User: What chemical problem does an antibody face at this site on the DUF4890 domain-containing protein from Sphingobacteriaceae?

Reply: The site spans helices and loops rich in lysine, with arginine and a few hydrophobic residues among them. These long basic side chains have charged tips on greasy stems. A binder has to replace the water it strips from the tips while fitting against the nonpolar surface around them. All structures and binding outcomes here are predictions, with no affinity measurements behind them.

User: Here are the sequences.

The target, possibly one domain of the protein: MKRSFFLAGLLFMLSITMVSAQQKKAVFLHKQETMDAIGLDPEQQTKITALTKKSFADINKIRKDTELSDSEKKSKISKVYKKRQQDYEATLTADQLKKYNELKEAAKNQ

The starting antibody Fv: VH: QVQLQQPGAELVQPGTSVRLSCKASGYTFTDHDMHWVKQRPGQGLEWIGEIDPGDDDTNYNEKFKTKATLTVDKSSSTAYMQLSSLTSEDSAVYYCTRWELDTASYIYWGQGTLVTVSA VL: DIQMTQSPASLSASVGETVTITCRASGNILKKLAWYQQKQGKSPQLLVYNAANLADGVPSRFSGSESGTQYSLKINSLQPEDFGSYYCQHTLFSPFTFGSGTKLELK

The two are predicted to dock like this:
Amino acid sequence: MKRSFFLAGLLFMLSITMVSAQQKKAVFLHKQETMDAIGLDPEQQTKITALTKKSFADINKIRKDTELSDSEKKSKISKVYKKRQQDYEATLTADQLKKYNELKEAAKNQ
Amino acid sequence: QVQLQQPGAELVQPGTSVRLSCKASGYTFTDHDMHWVKQRPGQGLEWIGEIDPGDDDTNYNEKFKTKATLTVDKSSSTAYMQLSSLTSEDSAVYYCTRWELDTASYIYWGQGTLVTVSA
Amino acid sequence: DIQMTQSPASLSASVGETVTITCRASGNILKKLAWYQQKQGKSPQLLVYNAANLADGVPSRFSGSESGTQYSLKINSLQPEDFGSYYCQHTLFSPFTFGSGTKLELK
Repeated sequence: MKRSFFLAGLLFMLSITMVSAQQKKAVFLHKQETMDAIGLDPEQQTKITALTKKSFADINKIRKDTELSDSEKKSKISKVYKKRQQDYEATLTADQLKKYNELKEAAKNQ
Repeated sequence: QVQLQQPGAELVQPGTSVRLSCKASGYTFTDHDMHWVKQRPGQGLEWIGEIDPGDDDTNYNEKFKTKATLTVDKSSSTAYMQLSSLTSEDSAVYYCTRWELDTASYIYWGQGTLVTVSA
Repeated sequence: DIQMTQSPASLSASVGETVTITCRASGNILKKLAWYQQKQGKSPQLLVYNAANLADGVPSRFSGSESGTQYSLKINSLQPEDFGSYYCQHTLFSPFTFGSGTKLELK
């Protein structure tokens, strides 16, 4: 009982310290470090990478479109990000989504 | 490792043109837009324009639209900027820098070319 | 086109002080704002992207924040290597205009 309490207390302290020391302000689902931490399988990693690449390509095309007003560009770019987030979450399991959201909240407190 | 190599200096005469080079290595040249930035001595940064090396599509700051022409040579992974009708106002450091889509920013910069337009 | 109004133009401070530099965008830029540091004779270096995200290798004493169209770079506990020039840039769509810069000098 004393051994288990000290070990659990020490692990908790080390875990908090290590997480705080290693957390960056930004957590991106398309980064390998995040995919590993959440436990994405190879098929999920491939899909997240493809969704990310498509979103950046779509945004780059919108930002360069001389036929669009600044307001139209802003609206279309916002919709690309919103759609990407929906597609990300559809790729994650409920447990993976929970881990992802926890990582994002931990990064905000840095 | 990503590198953008620029010549250190160009001494040129007023009324002439100069072509500045930016040789890219360490990545697939056609995967990233190349941007150009001007800085006069002791002054701030000015965005000149961008080129997509995949299809040669360009966008220019209106201020530079008749001054600068952006091109690429895909076979040598080199971006070029030609400055025309040079005046003393064109004396500056000119940077090439790679556009980072995922951060919407510049991480990799050339060392800059100092252009001096001497009377 | 979106204009960036950066202030102050220059700032004198001592090592250990906390300073804040601001940029105001003339319109909503969806937090697409970068901060760069430039030391004398060197290329600019990215500090912050997307308003608040620290670039890799940037010390945690730097932080970015936003409120509406106002964006701030805060430097806690200035170090000798932090003196130099700072620029904001909006990065939503072209033209990608820079702020006029802030020269941070040792008092």

How do we refer to their residues?

Reply: H: and L: mark the antibody's heavy and light chains, each numbered sequentially, and target residues have no prefix. The template is the best design so far, against which each mutant is compared.

User: What does H:D52E do in CDR-H2?

Reply: Predicted binding is essentially unchanged. The aspartate forms a salt bridge with K64, and glutamate keeps it while also lying against the lysine. A flexible lysine can probably meet either length of acid. The template stays as it is.

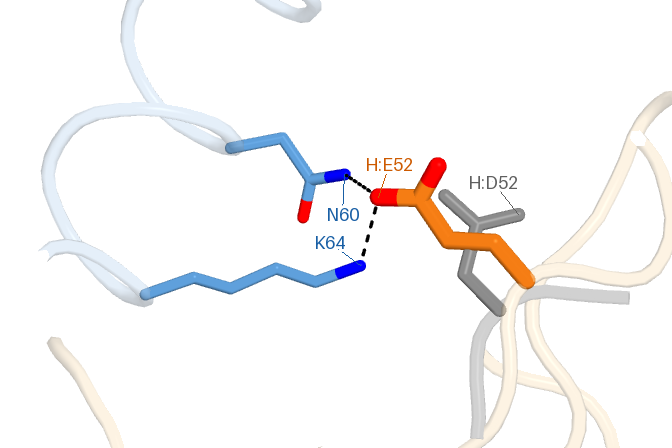
H:D52E with N60 and K64; in the close-ups, the old side chain is gray, the new one orange and target residues blue. Dashes in these pictures mark polar contacts in a single prediction; a bond that most other predictions lack is treated as absent in the text.

User: And H:N59E, in the same loop?

Reply: That is expected to hurt, so it is dropped. The asparagine only grazes K64. An acid near a lysine sounds attractive, but the mutant has no reliable modelled pose, leaving the cause uncertain. It may crowd a region that already holds several antibody carboxylates.

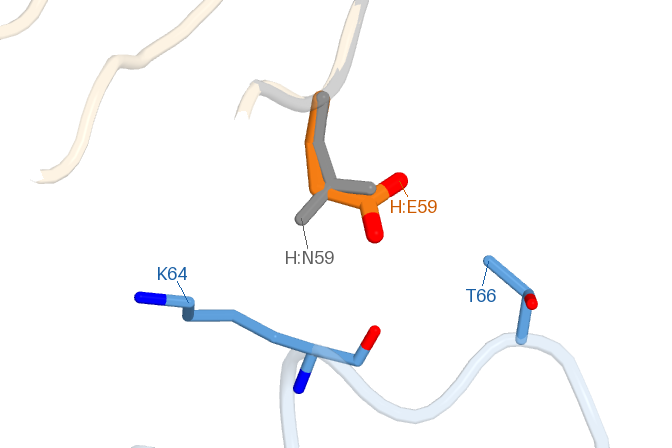
H:N59E laid onto the template's pose, with K64 and T66.

User: What about L:L92G in CDR-L3?

Reply: This mutant is a poorer predicted binder and is set aside. The leucine rests against K74 and I77 on a target helix. Glycine removes that nonpolar surface and may loosen the loop, although the mutant's placement is too uncertain to confirm either effect.

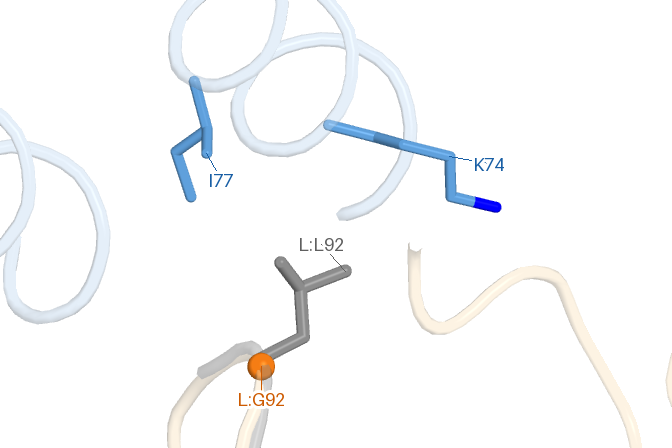
L:L92G laid onto the template's pose, with K74 and I77.

User: Suppose L:L54V in CDR-L2 is combined with L:F93P in CDR-L3.

Reply: Predicted binding is reduced, and neither is kept. L:L54 scarcely reaches K25, whereas the L:F93 ring lies against R63, D70 and K73. Proline would remove the ring and constrain the backbone, making it the likelier cause. But no dependable pose emerges, and the pair cannot be separated.

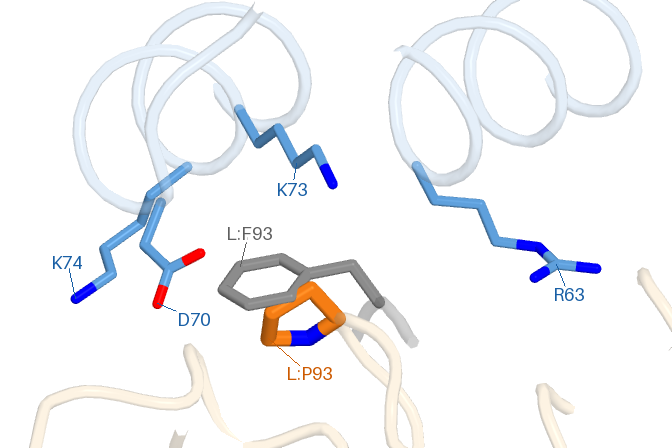
L:F93P laid onto the template's pose, with R63, D70, K73 and K74.

User: How about H:D57W in CDR-H2, H:L101V in CDR-H3 and L:F93K together?

Reply: The combination is predicted to destabilize the complex, so the template stands. Tryptophan replaces an acid at the fringe of K64, valine shortens a side chain that touches F56, and lysine brings positive charge toward R63 and K73. Any of these could contribute, and the mutant gives no trustworthy pose to decide among them.

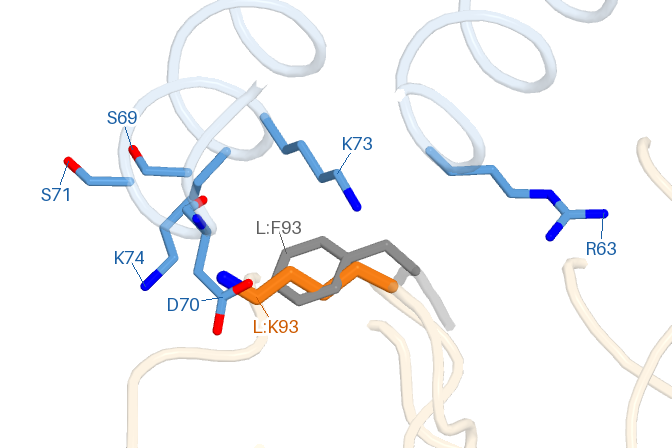
L:F93K laid onto the template's pose, with R63, S69, D70, S71, K73 and K74.

User: What happens with L:F93Y alone?

Reply: It is expected to hurt and is not adopted. Tyrosine retains the ring that meets R63, D70 and K73, adding only a hydroxyl. That group may be hard to accommodate in this template, but the pose is uncertain and the contacts do not explain the loss.

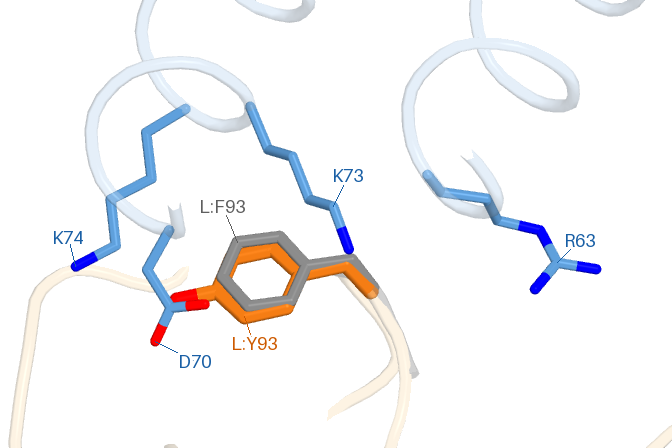
L:F93Y with R63, D70, K73 and K74.

User: And its neighbour, L:S94N?

Reply: Predicted binding is greatly improved. Serine only brushes R63, while asparagine hydrogen-bonds to it, and the two residues also bond backbone to backbone. The longer amide probably helps anchor CDR-L3 on this helix.

The pose shifts too. H:W99 gains a hydrogen bond to N60 and settles against R63, while H:D52 loses its bridge to K64 and H:L101 leaves F56. The gain may therefore reflect the whole rearrangement. This mutant becomes the template.

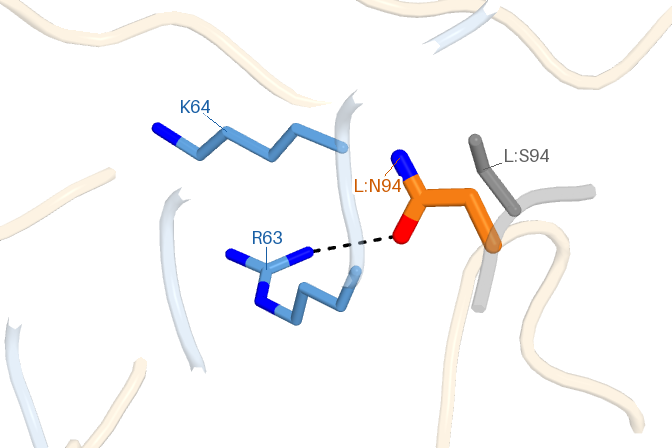
L:S94N with R63 and K64.

User: On that template, what do L:N50H and L:L54E in CDR-L2 do together with L:F93Y?

Reply: They give a better predicted binder, and all three are carried forward. Positions L:50 and L:54 have no steady target contact beforehand. Now histidine lies against F28 and glutamate forms a salt bridge with K25, both in a target loop. Tyrosine stays against R63, D70 and K73, gives up contact with K74 and hydrogen-bonds to D70. Elsewhere, H:L101 returns to F56, H:N59 meets K64 and L:L30 reaches S78.

The shifted pose may give the tyrosine hydroxyl a partner, or the other mutations may outweigh its cost. No single one can take the credit.

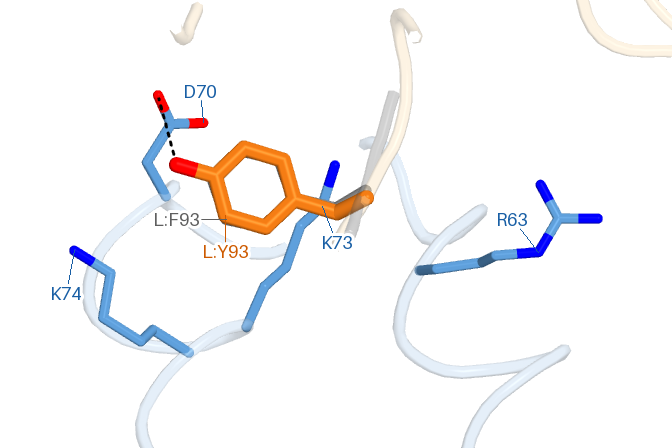
L:F93Y with R63, D70, K73 and K74.

User: What if L:L92R is paired with the reversion L:Y93F?

Reply: Predicted binding is sharply reduced, and both are discarded. Arginine puts a positive charge where leucine sits against K74 and I77, and phenylalanine cannot make the hydrogen bond to D70. Together with the glycine mutant, this suggests that L:92 prefers a hydrophobic side chain. Still, the pose is unreliable and the reversion may share the blame.

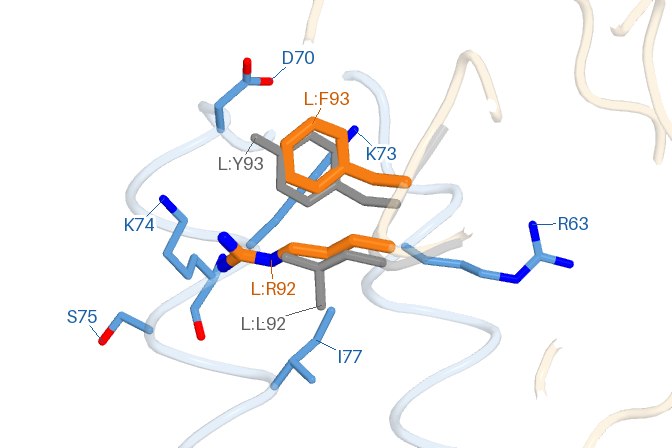
L:L92R and L:Y93F laid onto the template's pose, with R63, D70, K73, K74, S75 and I77.

User: How does H:L101D fare with L:L30M in CDR-L1?

Reply: The pair is expected to help and enters the template. H:L101 lies against F56 and N60. Aspartate keeps the F56 contact and hydrogen-bonds to N60, which leucine's side chain cannot do. Methionine at L:30 keeps S78 but lets go of K74.

Salt bridges also appear from H:D102 to K31 and from L:D56 to K25, and L:Y49 meets A26. In exchange, H:D33 loses its hydrogen bond to N60, H:W99 leaves R63 and H:D102 leaves F56. Better charge pairing may explain the gain, but neither mutation is isolated.

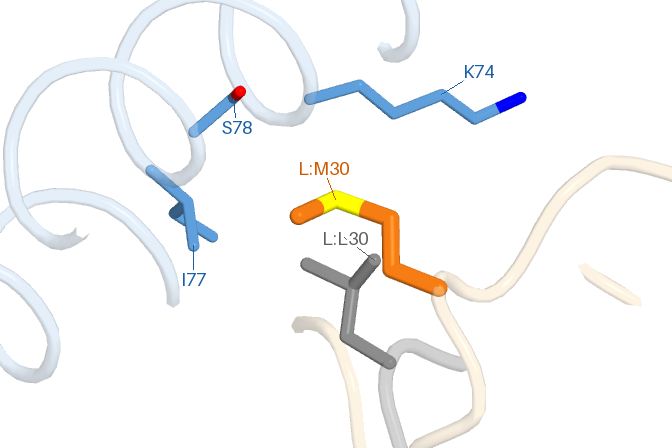
L:L30M with K74, I77 and S78.

User: What does H:D101F do?

Reply: It makes a poorer predicted binder, so aspartate stays. The ring touches F56 and N60, much as leucine does, but the hydrogen bond to N60 is gone. L:M30 gains contact with I77 and Y81, while L:D1 comes close to the like-charged D70. I infer that a polar partner for N60 is worth more here than extra hydrophobic bulk.

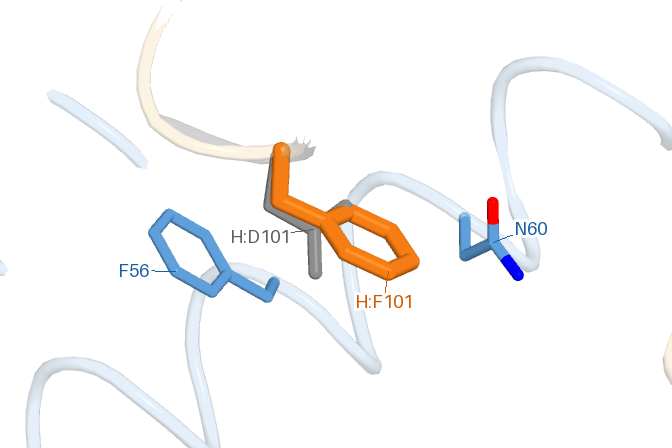
H:D101F with F56 and N60.

User: What about H:E50Q in CDR-H2?

Reply: This mutation is predicted to destabilize the complex and is not kept. Glutamate forms salt bridges with R63 and K64. Glutamine, similar in shape but neutral, merely rests against K64. R63 also loses its salt bridge with H:D33 and its hydrogen bonds with L:N94. H:D57 gains a bridge to K64 and H:W99 touches R63, apparently without compensating. The charge seems to hold together a network around the arginine.

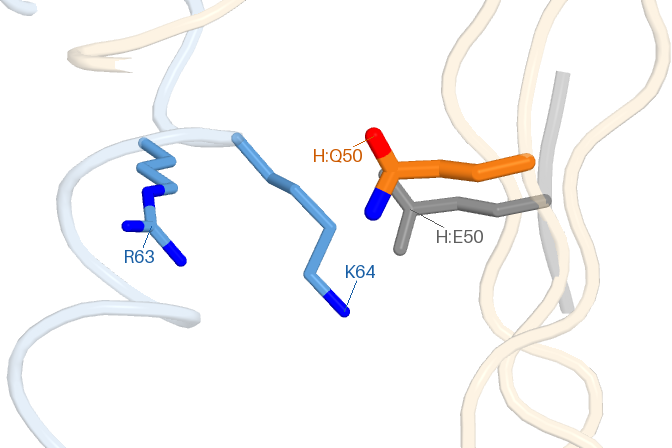
H:E50Q with R63 and K64.

User: And H:E50D?

Reply: Predicted binding is about the same, and the template keeps glutamate. The shorter acid holds the salt bridge to R63 but no longer engages K64, and L:N94 also loses touch with K64. Set beside the glutamine mutant, this suggests that pairing with R63 is the main job of H:50.

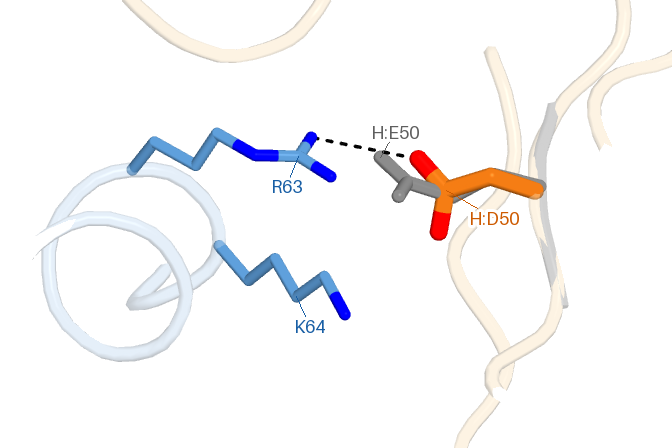
H:E50D with R63 and K64.

User: What does L:N53F do in CDR-L2?

Reply: Predicted binding is improved, and this becomes the template. Asparagine touches only A26, while phenylalanine spreads along K24, K25 and A26. A broad ring can cover alanine and the nonpolar parts of lysines while leaving their charged tips in water, which plausibly explains the gain.

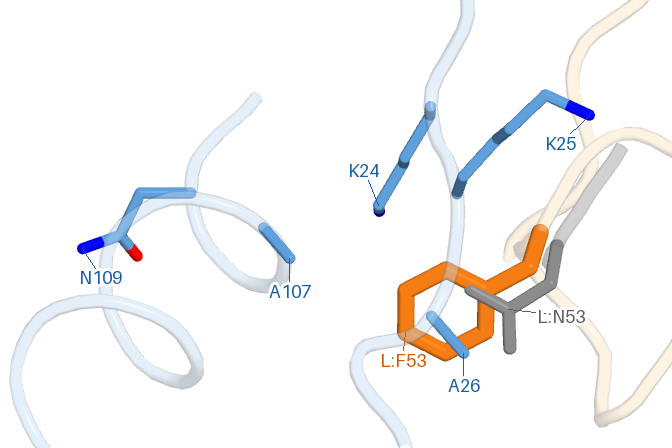
L:N53F with K24, K25, A26, A107 and N109.

User: What about H:E50V, L:F53G and L:E54N together?

Reply: They are expected to hurt badly, and none is retained. Valine touches K64 but forms no salt bridges, and glycine keeps only a glancing contact with K24. In this template, L:E54 lies against Q23 and hydrogen-bonds to the K24 backbone through both its side chain and its main chain. Asparagine keeps only the main-chain bond.

R63 loses its bridge to H:D33 and its backbone bond to L:N94, and L:Y93 loses its bond to D70. New R63 contacts with H:W99 and the backbones of L:T91 and L:L92 do not appear to make up for this. The result fits the single mutants at H:50 and L:53, though each mutation's share is unknown.

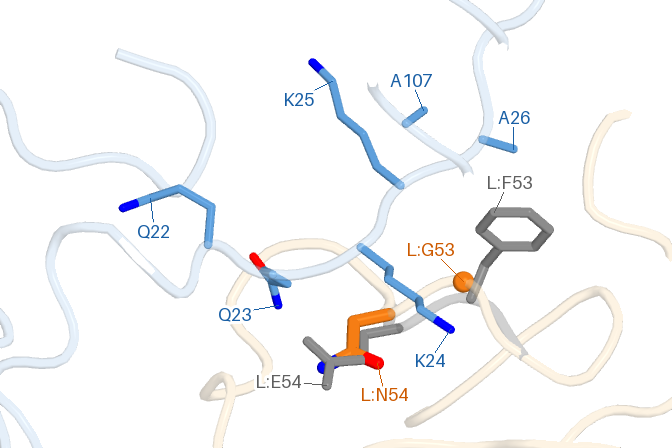
L:E54N and L:F53G with Q22, Q23, K24, K25, A26 and A107.

User: Which design comes out best overall?

Reply: It is the one carrying H:L101D, L:L30M, L:N50H, L:N53F, L:L54E, L:F93Y and L:S94N. It is a far better predicted binder than the start, with a confidently modelled interface.

Its sequence: VH: QVQLQQPGAELVQPGTSVRLSCKASGYTFTDHDMHWVKQRPGQGLEWIGEIDPGDDDTNYNEKFKTKATLTVDKSSSTAYMQLSSLTSEDSAVYYCTRWEDDTASYIYWGQGTLVTVSA VL: DIQMTQSPASLSASVGETVTITCRASGNIMKKLAWYQQKQGKSPQLLVYHAAFEADGVPSRFSGSESGTQYSLKINSLQPEDFGSYYCQHTLYNPFTFGSGTKLELK

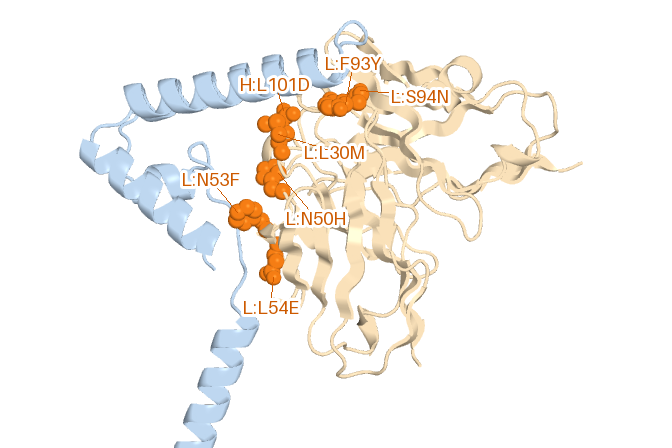
The final complex, with the target pale blue, the binder pale orange and side chains that differ from the start as orange spheres.

User: So what does this target want from a binder?

Reply: The predictions favor acids and hydrogen-bonding groups around R63 and K64: an acid of either length at H:50, supported by H:D33, and asparagine at L:94. Nearby, they favor leucine at L:92 against I77, a ring at L:93 and aspartate at H:101 to bond with N60. Tyrosine at L:93 bonds to D70, but appears in a better predicted binder only alongside other mutations.

Along the loop from Q23 to K31, the predictions favor an aromatic side chain at L:53. The modelled interface there also uses L:Y49 and L:H50 against F28, L:E54 at the K24 backbone, and the acids L:D56 and H:D102 facing K25 and K31, though their separate contributions are untested.

The predictions argue against neutralizing H:50, stripping the side chain from L:92 or putting phenylalanine at H:101. Less directly, they also argue against positive charge at L:92 or L:93 and against losing the rings at L:53 and L:93. Even on this basic surface, an extra acid can reduce predicted binding, as at H:59, so charge seems to help only where it is well placed.